Biochemist: The target is ribosomal RNA large subunit methyltransferase H from unclassified Candidatus Peregrinibacteria.

Target sequence: MFKITLIVVGKIKKDYENLEKEFTKRIKSFADLQTIEIPEGKTNDKERNKVIEGERILTSLPNGDNAPIFITLDEHGQELNSIAFANLLNNEKNFGKGKILFVIGGPYGLSSSILNQAKMKLSLSKMTFTHQMARLFFLEQLYRAFTIIEKKTYHY

Starting minibinder: MDEEFPKGERIPLENLTEQQLNELIFVYRKYKEEGSELLRQMVKAYAKDQKIAFSFKSMEEYLKKQ

This is the structural model for those sequences.
């Protein structure tokens, strides 16, 4: 079964919890989705918080030749529409390792150390989102991508 | 116009930060294009979290003035 690891920084806000659960439930009908929640850095210095969070992310990353493709969600990344995102996932499922890892940063984004280790930086929208909305929108787009993969004629 | 806008601490659409407005418009337009109940709930959850004085009717009227 296609394996997806989602590393997120911070706890989802209460107002969004039910939506996150619903998207996760729907995605789990298509893939083995694991979510790893990294605590936010809690200093007054945003750059130090990014470094602390980056170290926590690095600790969670798998190692070795069979490690998943590592992708960061980044507003300055390569922009993919829903069809292109579905194609990325389908290619990894069918012709890749059958596993993929996504990282979504906290309020201040990801450290350069994390960004430089990613195979790809992904953008699903030109809009800058808060990290809470970026996380929900990513889950919505992930679910949408699987509906495209399964139905194949639907999005056109 | 008795509506979904409780007065008091709620932020009118006209007073949103650029970030808030851009996020709200984006998700609202996604909902209108796709018609998904999940996207509708995302719009409502965002408005609640950000304490926005929001209804779907008022958002539609706001966008007509663009």
């Amino acid at each position: 079964m296609f394996k997806i690891t989602l590393i997120v920084v911070g706890k989802i806000k209460k107002d969004y919890e039910n939506l996150e659960k619903e998207f996760t439930k729907r995605i789990k009908s298509f893939a083995d989705l694991q979510t790893i929640e990294i605590p936010e850095g809690k200093t007054n210095d945003k750059e130090r918080n990014k470094v602390i969070e980056g170290e926590r992310i690095l600790t969670s990353l798998p190692n070795g030749d069979n490690a998943p493709i590592f992708i960061t969600l980044d507003e300055h990344g390569q922009e993919l529409n829903s069809i292109a995102f579905a194609n990325l996932l389908n290619n990894e499922k069918n012709f890749g390792k059958g596993k993929i890892l996504f990282v979504i940063g906290g309020p201040y984004g990801l450290s350069s150390s994390i960004l430089n280790q990613a195979k790809m930086k992904l953008s699903l929208s030109k809009m800058t989102f808060t990290h809470q909305m970026a996380r929900l929108f990513f889950l919505e787009q992930l679910y949408r991508a699987f509906t495209i993969i399964e139905k194949k004629t639907y999005h056109y | 116009m008795d509506e979904e806008f409780p007065k008091g601490e709620r932020i009118p659409l006209e007073n949103l930060t650029e970030q808030q407005l851009n996020e709200l418009i984006f998700v609202y337009r996604k909902y209108k294009e796709e018609g998904s109940e999940l996207l509708r709930q995302m719009v409502k959850a965002y408005a609640k979290d950000q304490k926005i004085a929001f209804s779907f009717k008022s958002m539609e009227e706001y966008l007509k003035k663009q």

Structural biologist: Every structure and outcome here is computed, with changes in binding judged by a prediction model's interface score rather than by experiment.

Biochemist: How does K30R+E37P compare with the starting design?

Structural biologist: It ranks higher and becomes the running best. In the binder's first helix, Lys30 lies against target Phe137, whereas Arg30 forms a salt bridge with target Glu140, despite the like charge of nearby Arg144. In the second helix, Pro37 reaches target Tyr156, where Glu37 has no lasting contact. Either mutation could account for the gain.

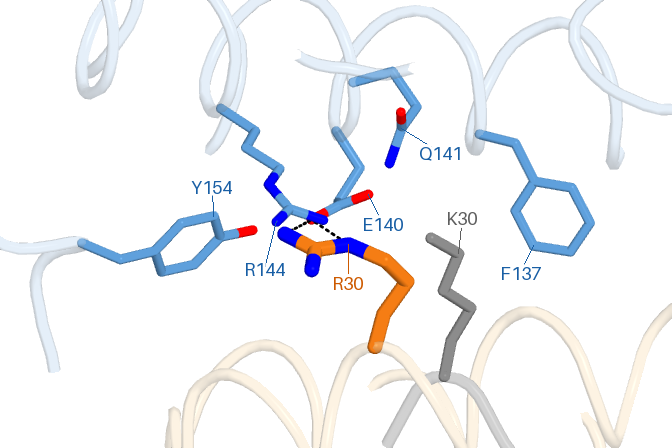
K30R with the old side chain gray, the new one orange, and target residues including Phe137, Glu140 and Arg144 blue. Throughout, dashed lines are the polar contacts of just the one model drawn; only those that persist from model to model count as bonds in the text.

Biochemist: What does E23N+M42I do on top of that?

Structural biologist: It is far inferior by the score. Binder Glu23 hydrogen-bonds to target Thr130, including its backbone, and rests against Phe129, Met133 and Phe137. The shorter Asn23 keeps Phe129 but bonds to the Thr128 backbone instead. Ile42 gives up Met42's contacts with target Leu19 and Phe137 while gaining Met133 and Glu140, so a branched side chain may fit this greasy patch less well.

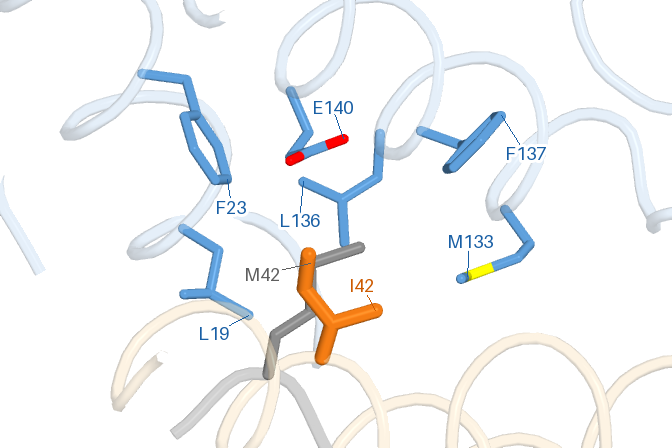
M42I with target Leu19, Phe23, Met133, Leu136, Phe137 and Glu140.

Biochemist: And E23I+E34F?

Structural biologist: That candidate ranks about level, so the running best stays. Ile23 cannot make the Thr130 hydrogen bonds, but it nestles against target Met127, Phe129 and Met133. Phe34 trades Glu34's salt bridge with target Arg144 for packing against it, and keeps Tyr154. Nonpolar contact may compensate for the lost polar bonds.

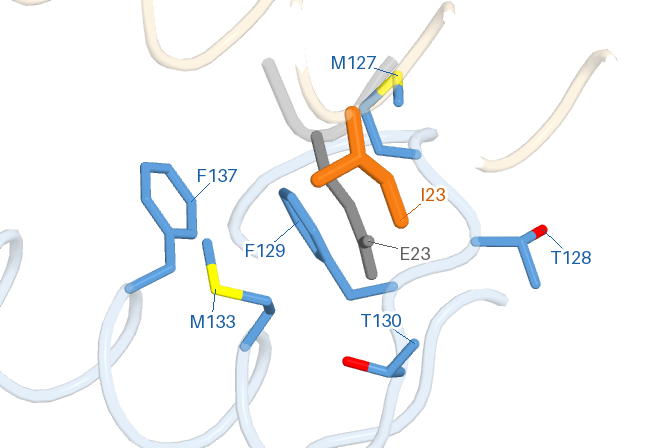
E23I with target Met127, Phe129, Thr130, Met133 and Phe137.

Biochemist: How does Y28F+A47V fare?

Structural biologist: It is superior by the score, and both mutations carry forward. Neither position holds a steady contact with the target before or after, and binder Gln19 loses a hydrogen bond to the target's Thr128 backbone. The contacts don't explain the gain, though an effect on the binder's own fold is possible.

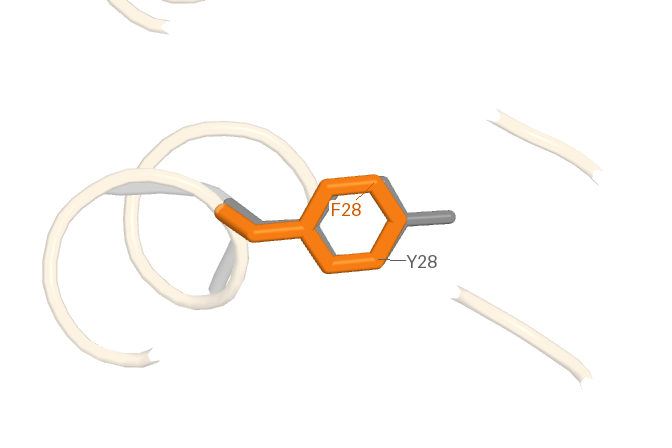
Y28F, with no target residue near enough to draw.

Biochemist: What about E34R+L38D?

Structural biologist: The pair ranks far lower. Arg34 pairs with target Glu140 but sets a positive charge beside Arg144, the former partner of Glu34. Binder Leu38 lies across target Leu19, Glu22, Phe23 and Arg26, while Asp38 retains Phe23 and makes a salt bridge with Arg26. The new ion pairs apparently don't repay the repulsion and lost nonpolar cover.

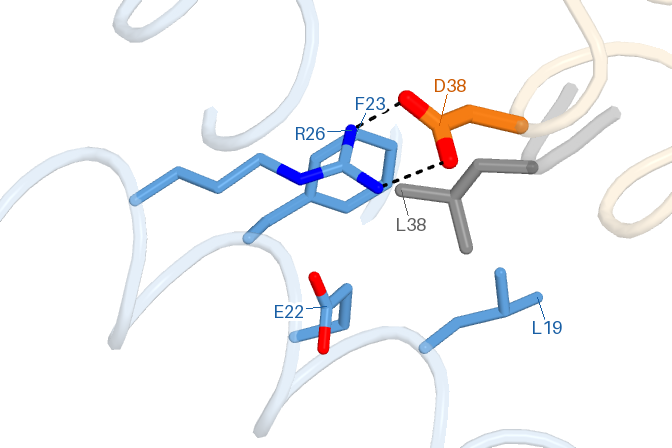
L38D with target Leu19, Glu22, Phe23 and Arg26.

Biochemist: Where does V27M+Y46A land?

Structural biologist: Far lower than the running best. Binder Val27 touches target Phe137, but Met27 contacts Met133 instead. Tyr46 also rests on target Met133, which Ala46 only grazes. Removing that ring probably leaves a gap the methionine cannot fill, though the effects aren't separated.

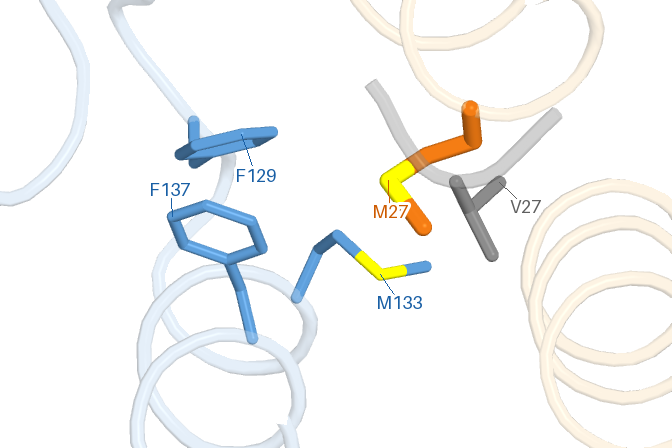
V27M with target Phe129, Met133 and Phe137.

Biochemist: What happens with E23D+L38F?

Structural biologist: By the score, it is much inferior. Asp23 keeps the charge and the bond to the target's Thr130 backbone, but loses the other Thr130 bond and the contacts with Met133 and Phe137, suggesting it is too short. Phe38 stays hydrophobic yet lets go of target Leu19, so shape may matter there too.

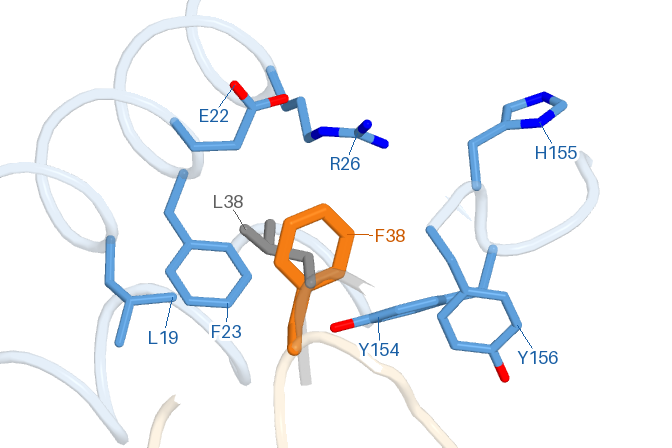
L38F with target Leu19, Glu22, Phe23 and Arg26.

Biochemist: And if the mutations are E34D+L39K?

Structural biologist: The candidate ranks much lower, and the binder shifts on the target. Asp34 loses hold of target Arg144 and Tyr154. Binder Leu39 sits against target Glu140 and Tyr154, whereas Lys39 forms a salt bridge with Glu140, loses Tyr154 and approaches the positive Arg144. A cation may be awkward in that spot.

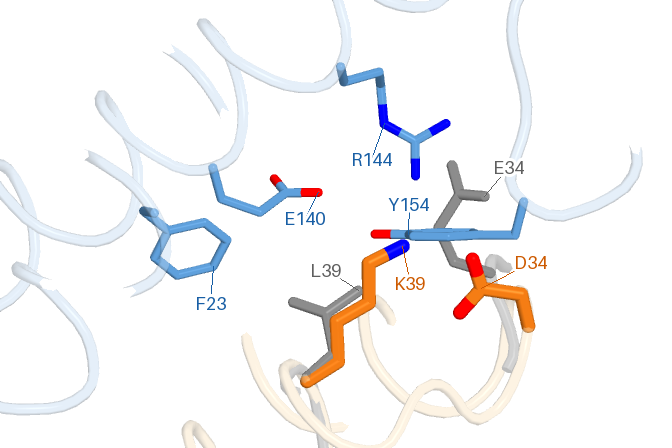
L39K+E34D with target Phe23, Glu140, Arg144 and Tyr154.

Biochemist: What comes of L38Q+Y46R?

Structural biologist: It is far inferior, and the prediction cannot place the binder reliably, so there are no new contacts to interpret. Polar side chains replace both Leu38, by target Leu19 and Phe23, and Tyr46, by target Met133. That plausibly deprives the second helix of its hydrophobic footing.

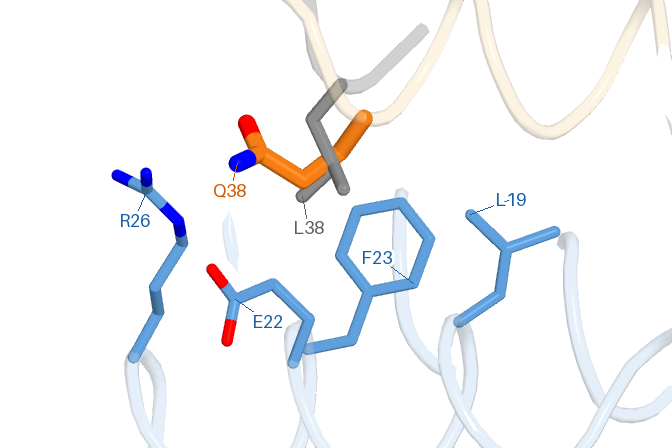
L38Q with target Leu19, Glu22, Phe23 and Arg26.

Biochemist: How about N22E+E23R?

Structural biologist: This one ranks far lower. Binder Glu22 touches target Met127 just as Asn22 does, so the clearer change is next door. Arg23 bonds to the target's Thr128 backbone and lies along Met127 and Phe129, abandoning Thr130, Met133 and Phe137. Its donor group cannot stand in for a carboxylate that accepts hydrogen bonds.

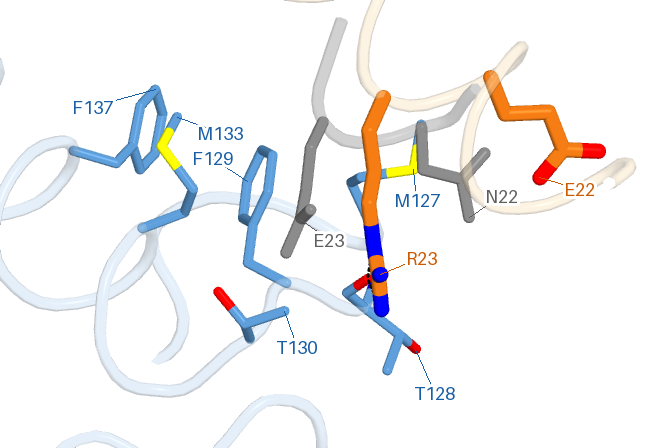
E23R+N22E with target Met127, Thr128, Phe129, Thr130 and Met133.

Biochemist: What is the result for R30P+L39Q?

Structural biologist: A much lower rank. Neither new residue keeps a steady contact, so Arg30's salt bridge with target Glu140 goes, along with Leu39's packing against Glu140 and Tyr154. Binder Glu34 and Ser36 also leave Tyr154. Proline lacks a backbone amide hydrogen and may distort the first helix.

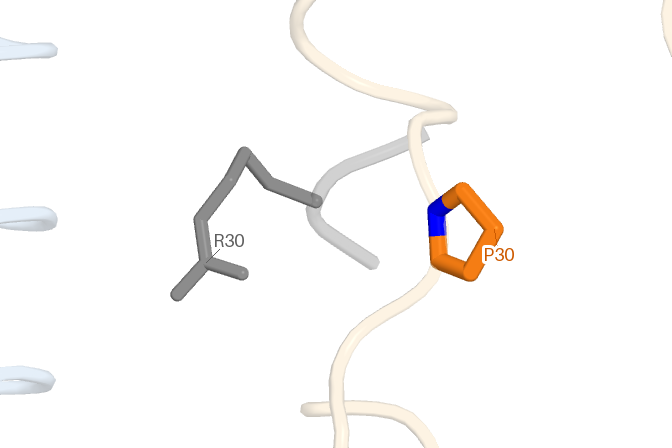
R30P, with the old binder overlaid on the new pose and no target residue near enough to draw.

Biochemist: How does E23Y+D49E compare?

Structural biologist: The score makes it far inferior. Glu49 preserves Asp49's salt bridge with target Lys13 and hydrogen bond to Tyr16. Tyr23 touches target Phe129 and Met133 but loses Thr130 and Phe137, without gaining Met127 as isoleucine does. That makes the bulky ring the likelier cause.

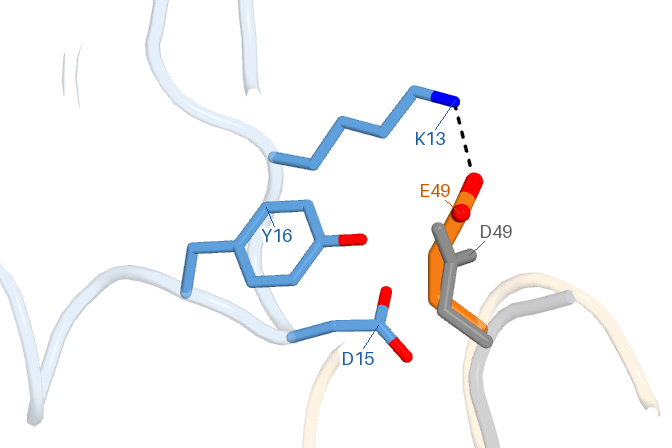
D49E with target Lys13, Asp15 and Tyr16.

Biochemist: And E23L+E60D?

Structural biologist: It ranks lower. Position 60, in the binder's third helix, has no lasting target contact either way. Leu23 drops the Thr130 bonds and meets target Met127, Phe129 and Met133, just like Ile23. Their contacts don't explain the different outcomes, which could reflect side-chain shape or the accompanying mutations.

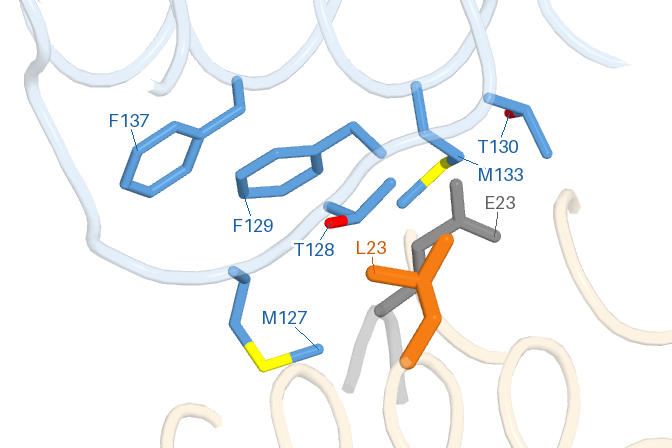
E23L with target Met127, Phe129, Thr130, Met133 and Phe137.

Biochemist: What does L38M+A45G give?

Structural biologist: A candidate inferior to the running best. Met38 reaches target Tyr143 but, like Asp38 and Phe38, loses Leu19. Gly45 only brushes target Tyr16, where Ala45's methyl group rests. Glycine also tends to loosen helices, so both mutations may cost something.

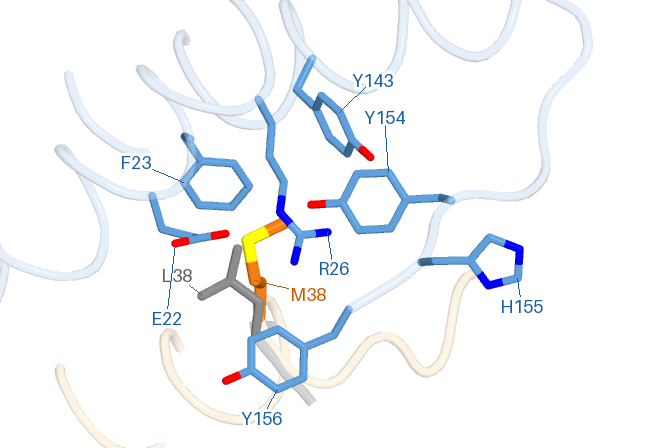
L38M with target Glu22, Phe23, Arg26 and Tyr143.

Biochemist: Where does E34D+S36D come out?

Structural biologist: About even by the score, and it isn't carried forward. Here Asp34 keeps the salt bridge with target Arg144, though it sits near the like-charged Glu140. In the binder's loop, Asp36 exchanges Ser36's contact with target Tyr154 for a salt bridge with Arg26. Since E34D is tolerated here, L39K looks the likelier problem in the earlier pairing.

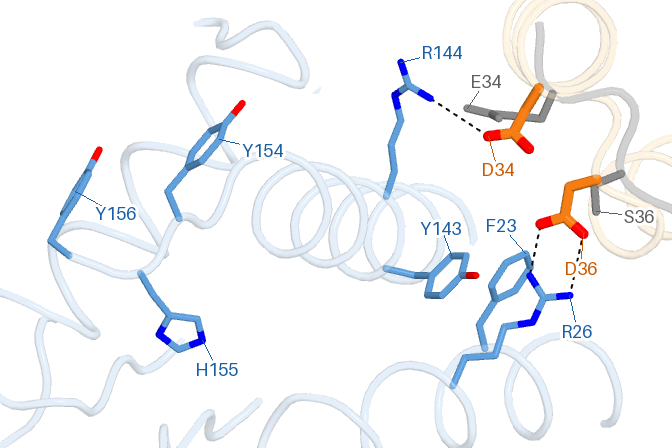
S36D+E34D with target Arg26, Arg144 and Tyr154.

Biochemist: What about E23Q+F26W?

Structural biologist: It ranks far lower. Gln23 has glutamate's length without its charge, and switches from target Thr130 to the Thr128 backbone, losing Met133 and Phe137. Binder Phe26 lies among target Ser125, Phe129, Phe137 and Gln141, and the larger Trp26 swaps Gln141 for Met127. Either change could disturb the first helix's seating.

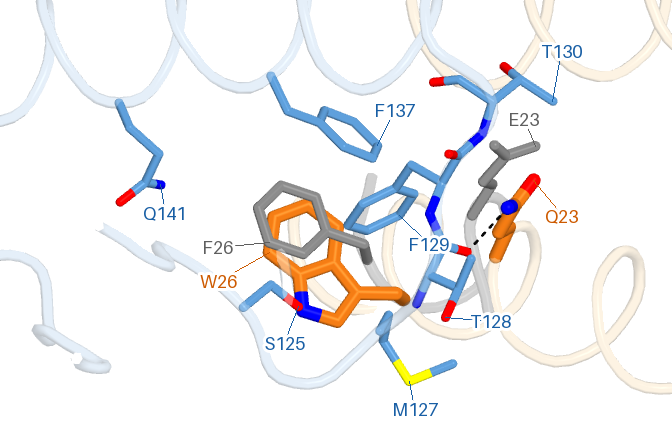
F26W+E23Q with target Ser125, Met127, Thr128, Phe129, Phe137 and Gln141.

Biochemist: How does F26Y+P37Y do?

Structural biologist: It is superior by the score and takes over as the running best. Tyr26 keeps a ring against target Phe129 and Phe137, touches Met127 in place of Ser125, and hydrogen-bonds to Gln141. Tyr37 meets target Tyr156, as Pro37 does, but offers an aromatic face. The added bond is a plausible reason, although neither mutation appears alone.

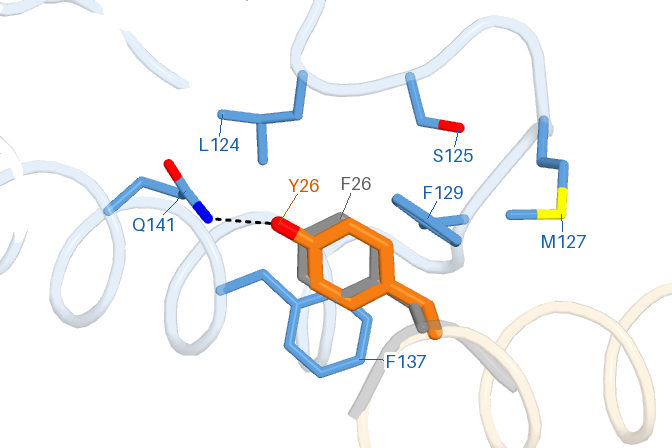
F26Y with target Ser125, Met127, Phe129, Phe137 and Gln141.

Biochemist: What happens with N22Y+Q41F?

Structural biologist: Its rank is much lower. Tyr22 keeps Asn22's contact with target Met127, adds Phe129 and hydrogen-bonds to Ser125. Phe41, like Gln41, only skims target Leu19. Meanwhile binder Tyr26 loses its bond to Gln141 and Glu23 leaves Phe137, so the new ring at 22 may gain contacts at its neighbours' expense.

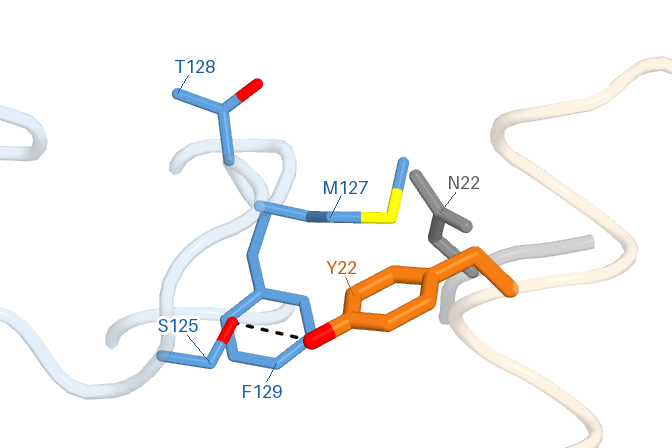
N22Y with target Ser125, Met127, Thr128 and Phe129.

Biochemist: And E34P+L39M?

Structural biologist: That pair is far inferior by the score. Pro34 loses Glu34's hold on target Arg144 and Tyr154, and Met39 keeps neither Glu140 nor Tyr154. Binder Tyr37 also leaves target Tyr156, and Leu38 leaves Leu19. New hydrogen bonds from binder Arg30 and Tyr31 apparently cannot offset this loosening around the turn between the helices.

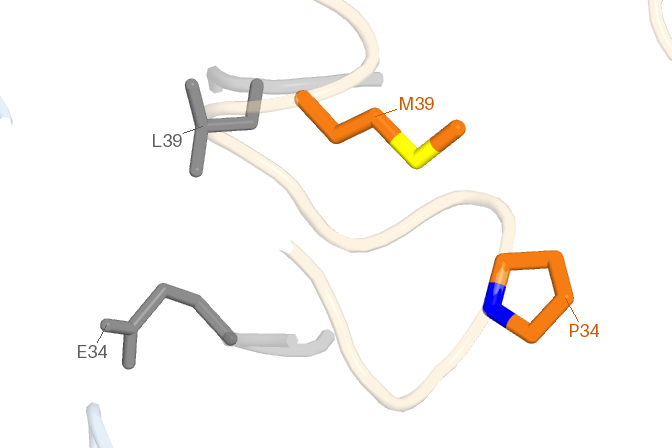
E34P+L39M, with the old binder overlaid on the new pose and no target residue near enough to draw.

Biochemist: Which design is best overall?

Structural biologist: The one carrying F26Y+Y28F+K30R+E37Y+A47V. It ranks far higher than the start, and its interface is predicted with confidence.

Final sequence: MDEEFPKGERIPLENLTEQQLNELIYVFRRYKEEGSYLLRQMVKAYVKDQKIAFSFKSMEEYLKKQ

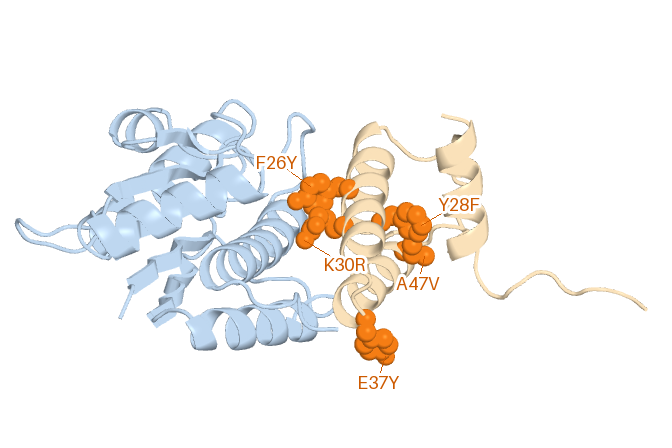
The final complex, with the target pale blue, the binder pale orange and side chains that differ from the start as orange spheres.

Biochemist: What does this target want from a binder?

Structural biologist: The predictions favor two helices covering a hydrophobic surface, with polar partners around it. On the binder's first helix, they favor Glu23 reaching target Thr130, Tyr26 against Phe129 and Phe137 with a bond to Gln141, and the compact Val27 beside Phe137. Arg30 and Glu34 complement target Glu140 and Arg144, respectively. There is some latitude: isoleucine at 23 with phenylalanine at 34 holds level, as do aspartates at 34 and 36.

On the second helix, they favor Tyr37 against target Tyr156, Leu38 and Met42 over Leu19 and Phe23, Leu39 by Tyr154, Ala45 by Tyr16 and Tyr46 on Met133. An acid at 49 pairs with target Lys13.

The mutations come in pairs, so individual blame is uncertain. Still, the predictions argue against replacing either leucine, putting proline at 30 or 34, adding positive charge at 34 or 39, removing the ring at 46, or placing shorter polar or bulkier side chains at 23. A new salt bridge or hydrogen bond is a poor bargain here when it disrupts the surrounding packing.